Biochemist: The starting design is a 71-residue minibinder against a TNase-like domain-containing protein from Alphaproteobacteria.

Target: MRLFGIDAPEMDHPYGKQAKWAMVKLCKGHLITAEIVDEDAHGRTVARCLLPDGRDLSAELVKQGLALDWPKYSGGKYRGLETEGVRKKLWRAAVRQQGRAELWDKYPTAQQRRDNS

Starting binder: SRRRLRRDIRRLQRLIREAPTSPRARREFERLARRVLREYPDIVAMFIDLRGRTLKIFTPRGTEEYPIPPP

In silico complex, binder last:
Amino acid sequence: MRLFGIDAPEMDHPYGKQAKWAMVKLCKGHLITAEIVDEDAHGRTVARCLLPDGRDLSAELVKQGLALDWPKYSGGKYRGLETEGVRKKLWRAAVRQQGRAELWDKYPTAQQRRDNS
Amino acid sequence: SRRRLRRDIRRLQRLIREAPTSPRARREFERLARRVLREYPDIVAMFIDLRGRTLKIFTPRGTEEYPIPPP
């Protein structure tokens, strides 16, 4: 299952673990209501998820600077919640939205360099 | 135990099926869900489909899906 309308860093990219832990912390111990809004090209469900107090999980990650709005899917819903400088901080997600993910190969992470040796 | 968890999940599935027409079943579902979350610390969170067709349990190992049987 994927969260609606946002683009979070991959687990093996910078901030990926922090984004995962932020999501875990937000969800821990809660019954979350999920509105299934679509299925992605890989058969995964895409859901808008609400905490018991009504907060949107996607919005919370964007507010924390751990995800970007993804206008193709959200229609721009979360753009105004993005933190200053987040598009530079999460540049791999930003270039993916532009169709330029090939730029990842030009600037591998230290982990990726070790794995490729 | 895993057997007790399965029994609790079956009760949750039954209660959410009844919840659209029974406010009492809705309250009992919420009470049981909170108790399960408290008693099974391996469970990070529970997700319920707004259309009531699945219950998903998120654990460190992944998501377990439980369909909501029709009446």
């Amino acid at each position: 299952m994927r969260l609606f309308g946002i683009d979070a860093p991959e687990m093996d990219h910078p901030y990926g673990k922090q984004a995962k832990w932020a999501m875990v912390k937000l969800c821990k111990g809660h019954l979350i209501t999920a509105e299934i809004v679509d299925e992605d090209a890989h058969g995964r469900t895409v859901a808008r998820c609400l905490l018991p107090d009504g907060r949107d999980l996607s919005a919370e990650l964007v507010k924390q600077g751990l995800a970007l709005d993804w206008p193709k899917y959200s229609g721009g819903k979360y753009r105004g919640l993005e933190t200053e400088g987040v598009r530079k901080k999460l540049w791999r997600a930003a270039v993916r939205q532009q169709g330029r993910a090939e730029l990842w190969d030009k600037y591998p992470t230290a982990q990726q360099r070790r794995d490729n040796s | 135990s895993r057997r007790r968890l399965r029994r609790d999940i079956r009760r949750l599935q039954r209660l959410i099926r009844e919840a659209p027409t029974s406010p009492r079943a809705r309250r009992e579902f919420e009470r049981l869900a909170r108790r399960v979350l408290r008693e099974y610390p391996d469970i990070v969170a529970m997700f319920i489909d707004l259309r009531g067709r699945t219950l998903k349990i998120f654990t460190p190992r992944g998501t377990e899906e439980y369909p909501i049987p029709p009446p």

How does it sit?

Structural biologist: Its first strand, residues 44 to 48, forms backbone hydrogen bonds along the target's Gly29 to Ala34. The binder's second helix covers target Gly29, His30 and Leu31, while its second strand reaches target Met23, Val24 and Thr45. All structures and changes in binding here are computed, and none is measured. Each trial makes replacements in the template, meaning the best binder so far.

Biochemist: Binder Met46 hydrogen-bonds through its backbone to target His30 and Ile32, and rests against Leu31. What does p.Met46Leu do?

Structural biologist: It is predicted to be harmless, with no real gain, so the template stays. Leucine loses the Leu31 contact but keeps the backbone bonds, which suggests that methionine's particular shape is dispensable.

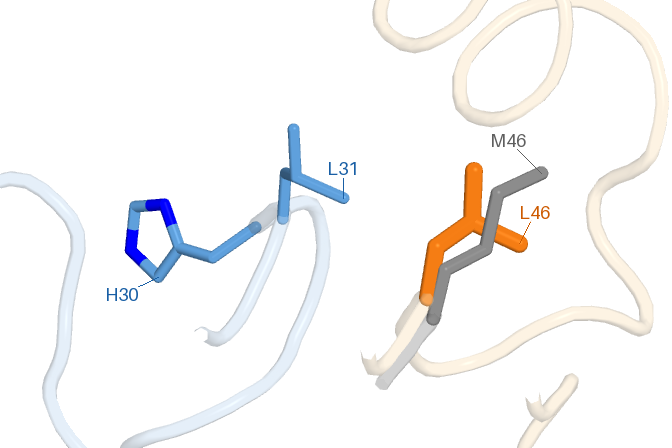
The p.Met46Leu site with target His30 and Leu31, showing the old side chain in gray, the new in orange and target residues in blue. Each close-up shows one of several predicted models, with close polar atoms joined by dashes; the text counts only contacts that most of the models share.

Biochemist: And p.Met46Glu, at that same position beside target Leu31?

Structural biologist: The predicted effect is strongly negative, and the model cannot place the binder reliably. Burying a charge in these hydrophobic surroundings is probably costly. Methionine stays.

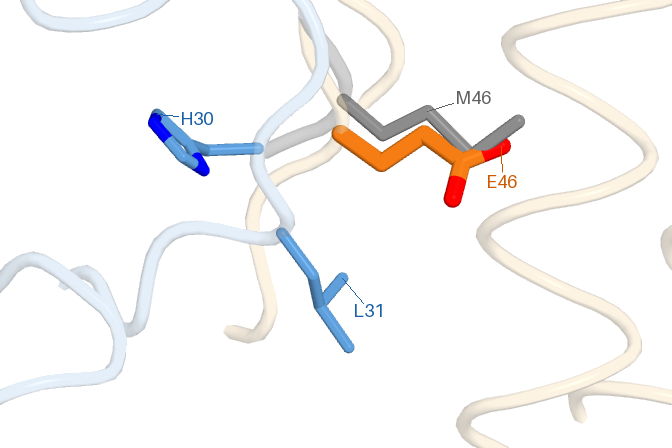
The p.Met46Glu site with target His30 and Leu31.

Biochemist: Binder Phe58 lies against Met23 and Val24 in a target helix. What about p.Phe58Met?

Structural biologist: That is predicted to strengthen binding, and it enters the template. Methionine only grazes those residues, while binder Asp49 gains contact with target Ile36. A flexible chain may let the binder settle better than a rigid ring does.

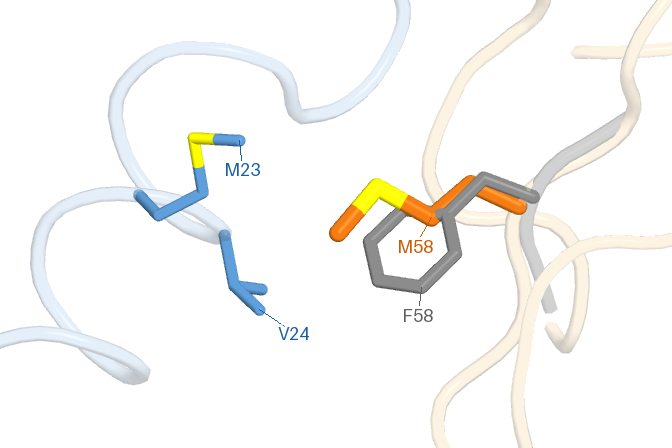
The p.Phe58Met site with target Met23 and Val24.

Biochemist: Binder Ile43, in a loop, just brushes target Lys28. How does p.Ile43Trp fare?

Structural biologist: The modelled interaction gets weaker, so isoleucine remains. Tryptophan finds no stable partner on the target. Contacts appear elsewhere, including with target Leu31 and Cys27, so the contacts alone don't explain the decline.

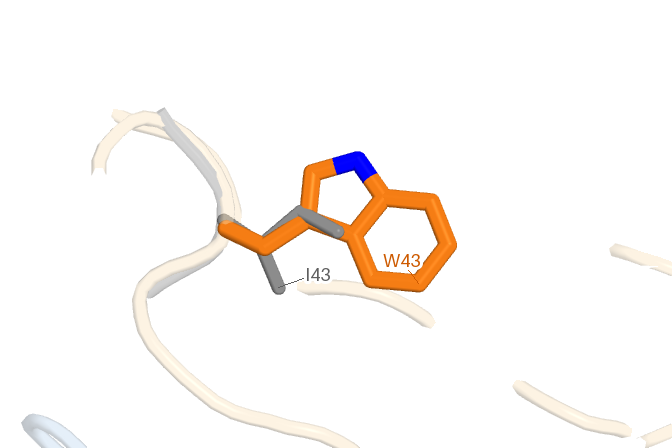
The p.Ile43Trp site, with no target residue close enough to draw.

Biochemist: Take p.Leu37Val with p.Met58Leu. Binder Leu37 covers target Gly29 and His30, and Met58 lightly meets target Met23 and Val24.

Structural biologist: The pair is predicted to be harmful and is dropped. Valine keeps Gly29 but loses His30, and Leu58 has no lasting target contact. Lost reach at either position could be responsible.

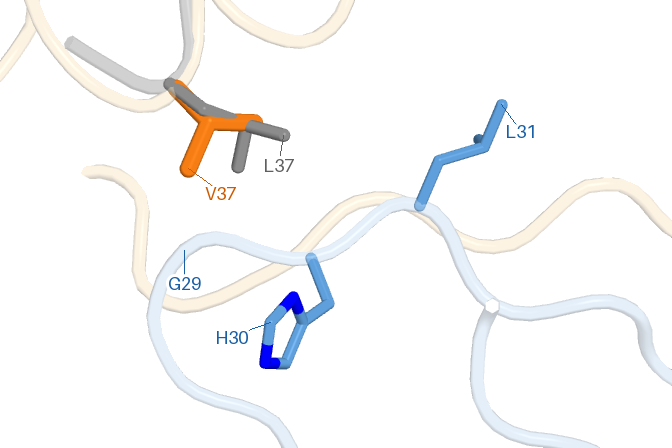
The p.Leu37Val site with target Gly29, His30 and Leu31.

Biochemist: Binder Val44 now touches target Val24 and shares a backbone hydrogen bond with Gly29. What follows from p.Val44Tyr?

Structural biologist: This variant is less likely to bind, by the model, and valine stays. Tyrosine keeps both interactions, so its bulk adds no partner and the contacts leave the loss unexplained.

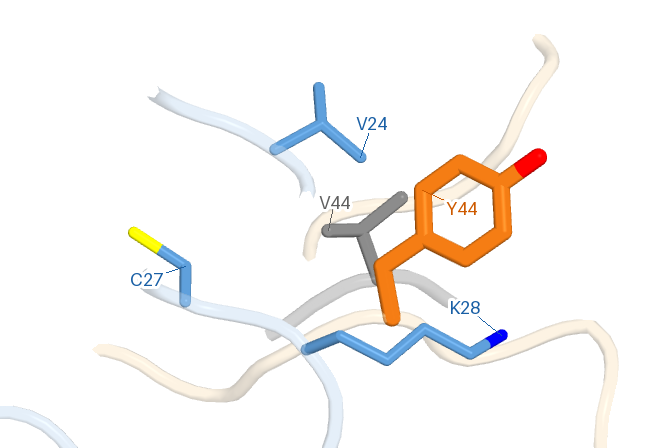
The p.Val44Tyr site with target Val24, Cys27 and Lys28.

Biochemist: What about p.Phe47Asp with p.Ile48Tyr? Binder Phe47 sits against target Met1, Ile32 and Cys49. Binder Ile48 touches target Leu31, with backbone bonds to Ile32 and Ala34.

Structural biologist: Together they are predicted to weaken binding greatly, and neither is kept. No dependable arrangement of the complex emerges. Aspartate would put charge into a hydrophobic patch and tyrosine could crowd the paired strands, but this trial cannot separate those effects.

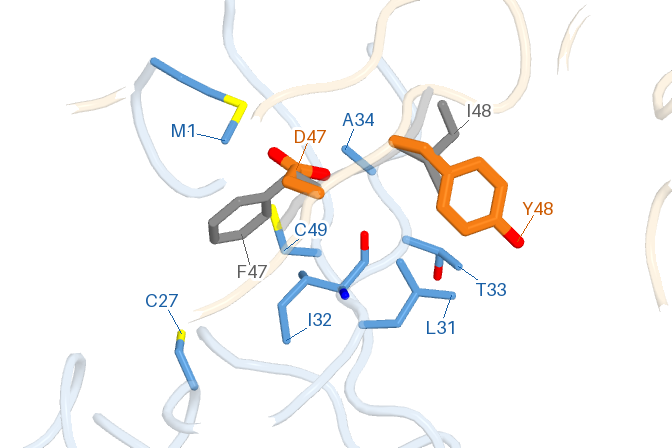
The p.Phe47Asp and p.Ile48Tyr sites with target Met1, Leu31, Ile32 and Cys49.

Biochemist: Back to binder Leu37, over target Gly29 and His30. What does p.Leu37Met give?

Structural biologist: The predicted effect is neutral, leaving the template unchanged. Methionine keeps both contacts and also reaches target Leu31. This position seems to accept another hydrophobic chain of similar size.

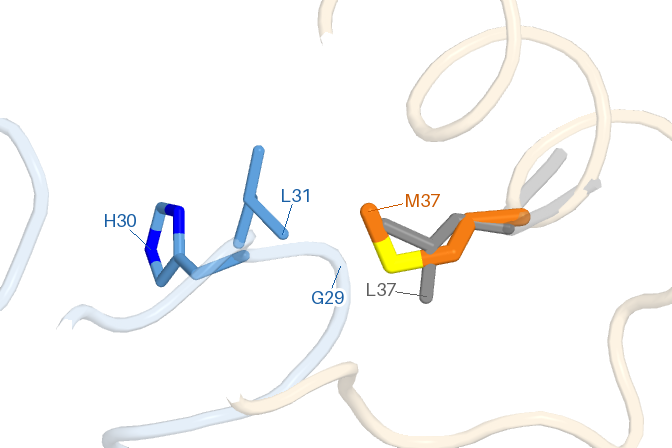
The p.Leu37Met site with target Gly29, His30 and Leu31.

Biochemist: And p.Ile48Ala, where the binder's side chain meets target Leu31 and its backbone pairs with Ile32 and Ala34?

Structural biologist: It is predicted to be helpful and is carried forward. Alanine preserves the backbone bonds and gives up Leu31, which binder Ala33 now contacts. Removing bulk may let the binder's helix close onto the target's strand.

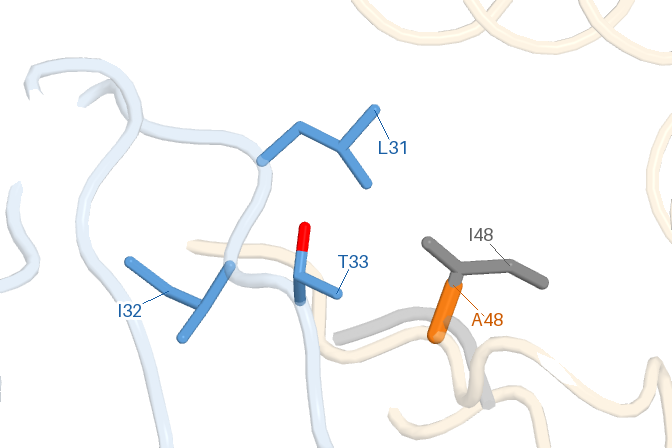
The p.Ile48Ala site with target Leu31, Ile32 and Thr33.

Biochemist: Binder Phe47 now touches target Met1, Met23, Cys27, Ile32 and Cys49, while Ala48 supplies those backbone bonds. What of p.Phe47Trp with p.Ala48Leu?

Structural biologist: The modelled interaction gets much weaker, with no trustworthy placement of the binder, so both are discarded. Each adds bulk at the heart of the interface, and either might keep the strands apart.

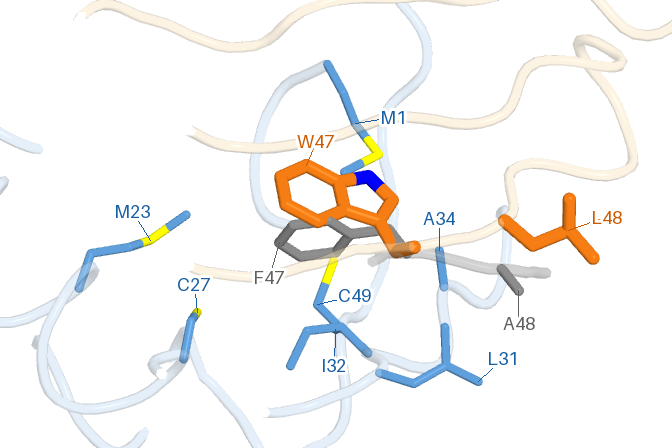
The p.Phe47Trp and p.Ala48Leu sites with target Met1, Met23, Cys27, Leu31 and Ile32.

Biochemist: Consider p.Ala45Gly with p.Phe47Ile. Binder Ala45 touches target Cys27, and Phe47 occupies that same hydrophobic patch.

Structural biologist: The predicted effect is negative, so the template holds. Glycine only skims Cys27 and its neighbors, and isoleucine keeps just target Met1 and Ile32. Both thin the packing, and glycine may also loosen the strand.

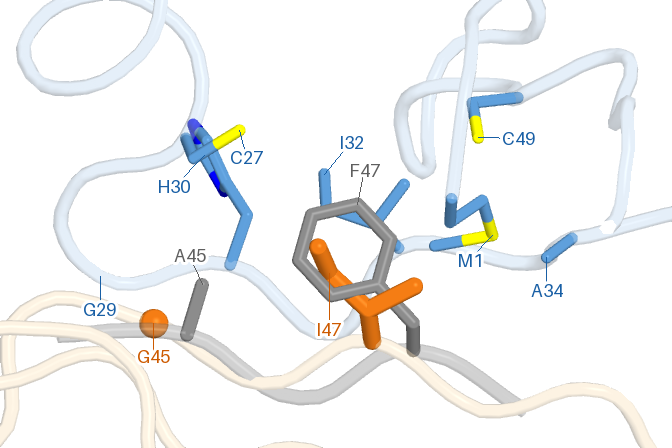
The p.Ala45Gly and p.Phe47Ile sites with target Met1, Cys27, Ile32 and Cys49.

Biochemist: How about p.Phe47Leu with p.Arg53Leu? Binder Phe47 has its broad patch, whereas Arg53, in a loop, scarcely meets target Ile36.

Structural biologist: This binder is far less likely to bind, by the model, and is set aside. Leu47 touches target Met1, Ile32 and Ala34 but loses Met23, Cys27 and Cys49. Leu53 has no consistent partner. A poorly filled patch is a plausible cause, though losing the arginine may contribute.

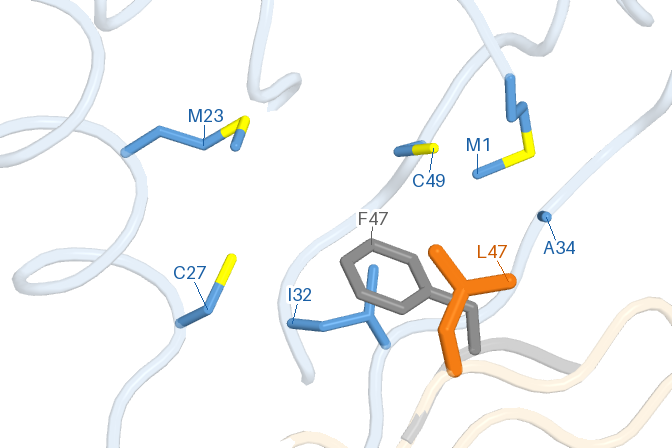
The p.Phe47Leu site with target Met1, Met23, Cys27, Ile32 and Cys49.

Biochemist: Binder Met46 pairs with the backbone of target His30 and Ile32, and binder Leu50 touches target Thr33. What happens with p.Met46Gly and p.Leu50Met?

Structural biologist: They are predicted to be very harmful, and neither stays. The binder's position becomes uncertain. Glycine could destabilize the pairing strand, but its effect is not isolated from the methionine's.

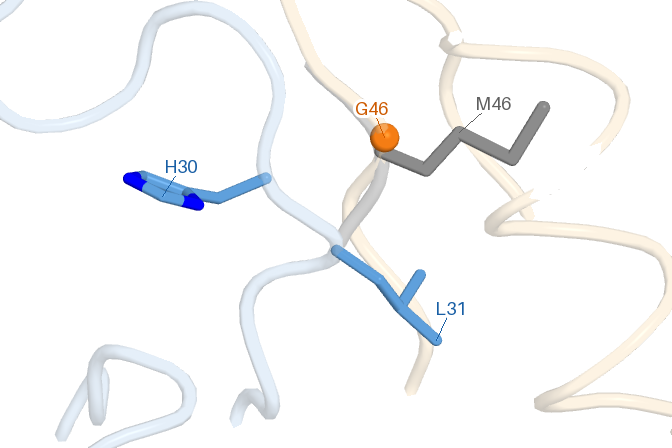
The p.Met46Gly site with target His30 and Leu31.

Biochemist: And p.Leu37Ile with p.Leu50Pro? Binder Leu37 currently covers target Gly29, His30 and Leu31, and Leu50 lies in a loop against target Thr33.

Structural biologist: The modelled interaction gets stronger, and both join the template. Isoleucine keeps Gly29 and Leu31, while proline touches Thr33 and Glu35. Binder Phe47 also gains target Ala34, and Met58 settles against target Val24 and Cys27. Proline may stiffen the loop in a useful shape, though either replacement could drive the gain.

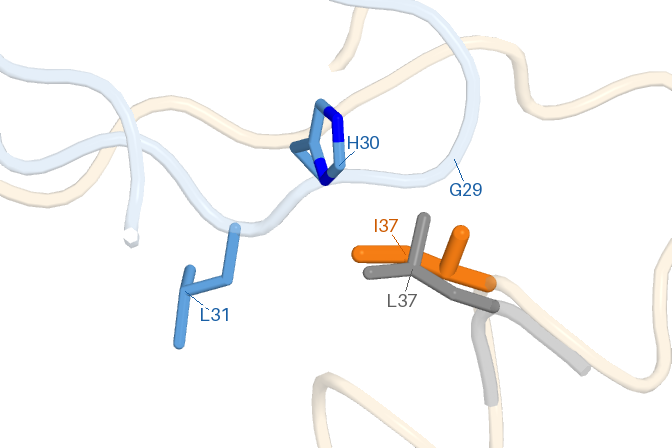
The p.Leu37Ile site with target Gly29, His30 and Leu31.

Biochemist: What does p.Phe47Ile do alone, with the binder's ring now touching target Met1, Met23, Cys27, Ile32, Ala34 and Cys49?

Structural biologist: It is predicted to weaken binding, so phenylalanine stays. Only the Met1 and Ile32 contacts survive. This isolates position 47 and suggests that being hydrophobic is not enough: the side chain must also span the patch.

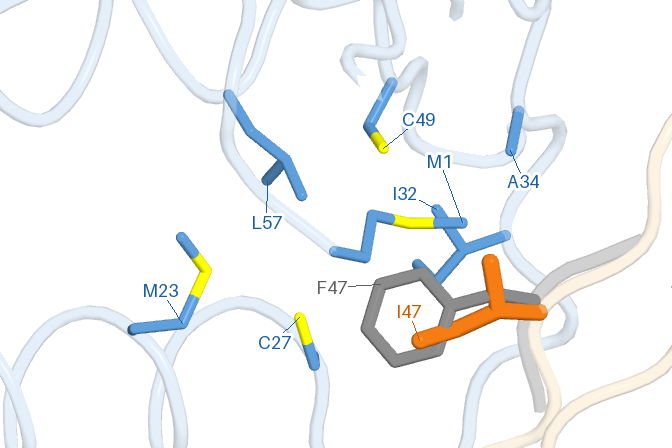
The p.Phe47Ile site with target Met1, Met23, Cys27, Ile32, Ala34 and Cys49.

Biochemist: Take p.Val44Arg with p.Met46Ile. Binder Val44 touches target Lys28 and bonds to Gly29, while Met46 bonds to target His30 and Ile32.

Structural biologist: The pair is predicted to be harmless but no improvement, and is not adopted. Arginine loses Lys28, isoleucine gains target Leu31, and the backbone bonds persist. Preserved strand pairing may explain the tolerance, or opposing effects may cancel.

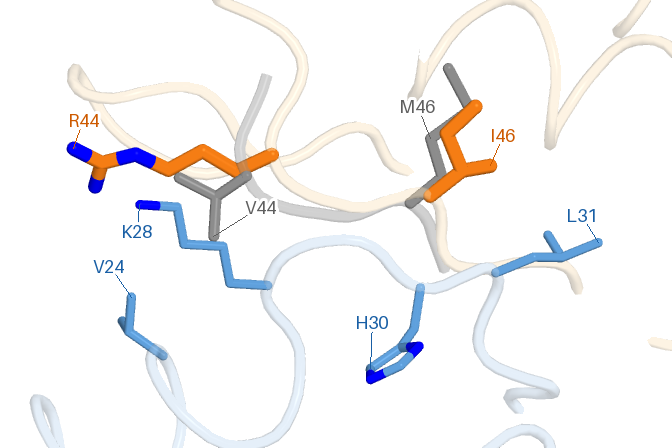
The p.Val44Arg and p.Met46Ile sites with target Val24, Lys28, His30 and Leu31.

Biochemist: What about p.Met46Leu with p.Lys56Phe? Binder Met46 makes those same backbone bonds, and Lys56, on the second strand, now touches target Met1.

Structural biologist: The predicted effect is positive, and both are carried forward. Leucine keeps the bonds, while phenylalanine contacts target Met1, Ile36 and Thr45, a largely nonpolar surface suited to a ring. Since p.Met46Leu alone was neutral in an earlier template, Phe56 is the likelier contributor, although it has no trial of its own.

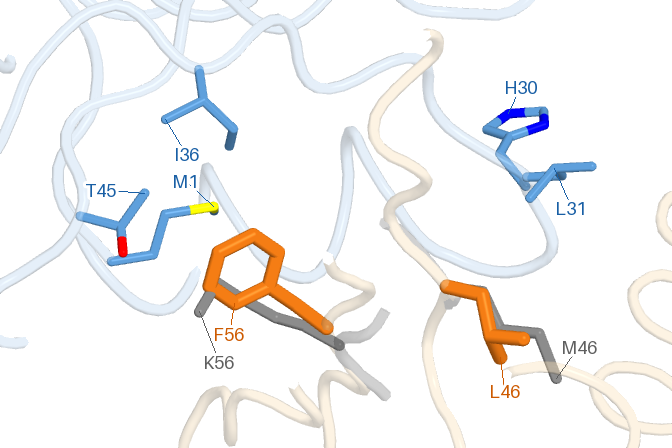
The p.Met46Leu and p.Lys56Phe sites with target Met1, His30, Leu31, Ile36 and Thr45.

Biochemist: Binder Phe56 has those contacts, and Glu65, on the binder's third strand, hydrogen-bonds to target Thr45. How do p.Phe56Leu and p.Glu65Met fare?

Structural biologist: They are predicted to weaken binding and are not kept. Leucine retains only target Met1, and methionine merely brushes Thr45, without the hydrogen bond. Either loss could matter.

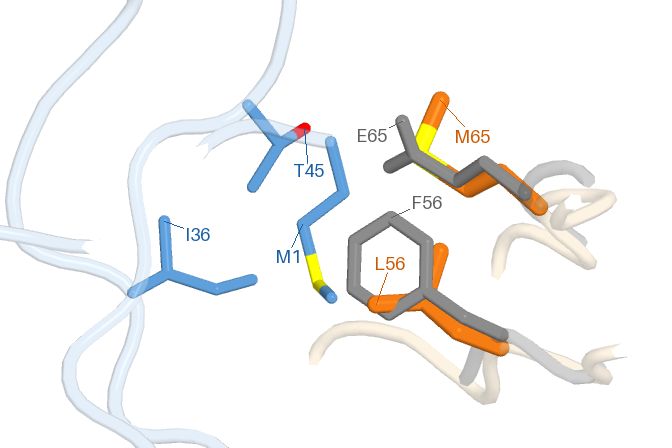
The p.Phe56Leu and p.Glu65Met sites with target Met1, Ile36 and Thr45.

Biochemist: Binder Asp49, in the loop after the first strand, rests against target Ile36. What does p.Asp49Met do?

Structural biologist: The modelled interaction gets weaker, so aspartate remains. Methionine touches target Ala34 instead. Binder Phe47 loses Ala34, Val44 loses target Cys27, and Glu65 loses its bond to target Thr45. Aspartate may help shape a loop that positions the surrounding strands.

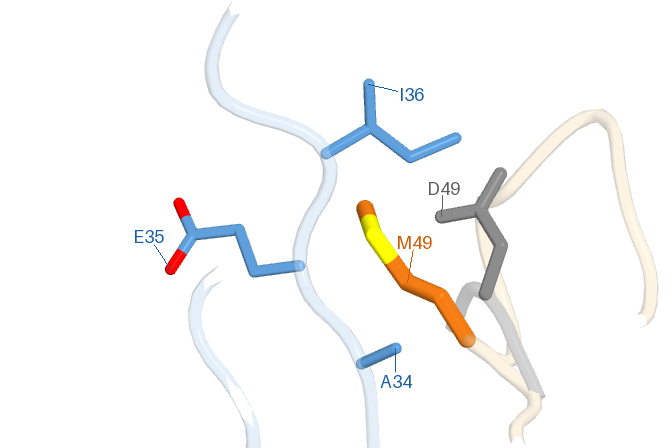
The p.Asp49Met site with target Ala34, Glu35 and Ile36.

Biochemist: Which design comes out best overall?

Structural biologist: The template carrying p.Leu37Ile, p.Met46Leu, p.Ile48Ala, p.Leu50Pro, p.Lys56Phe and p.Phe58Met. It is far more likely to bind than the starting design, by the model, and its interface is predicted with confidence.

Final binder: SRRRLRRDIRRLQRLIREAPTSPRARREFERLARRVIREYPDIVALFADPRGRTLFIMTPRGTEEYPIPPP

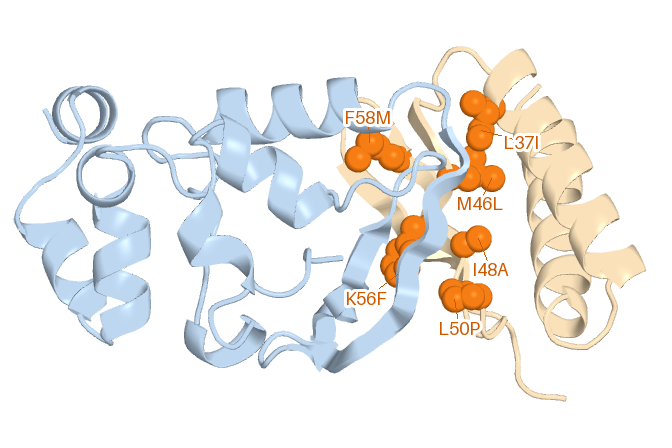
The final complex, with the target in pale blue, the binder in pale orange and side chains that differ from the start as orange spheres.

Biochemist: So what does this target want from a binder?

Structural biologist: The predictions favor a strand that pairs with the target's Gly29 to Ala34 through binder positions 44, 46 and 48. Along it, they favor a hydrophobic residue at 46, small alanine at 48, and phenylalanine at 47 to span the patch around target Met1, Met23, Cys27, Ile32 and Cys49.

Around that strand, they favor flexible methionine at binder position 58 against the target's helix, and aspartate at 49. Ile37 over target Leu31, Pro50 by target Thr33, and Phe56 against target Met1, Ile36 and Thr45 also suit the model, though each arrived with another replacement. Binder Glu65, bonded to target Thr45, seems worth keeping on similarly paired evidence.

They disfavor glutamate at binder position 46, isoleucine at 47, methionine at 49, and large aromatics at 43 or 44. With less certainty, because these came in pairs, they also warn against glycine in the pairing strand, aspartate, leucine or tryptophan at 47, and bulk at 48.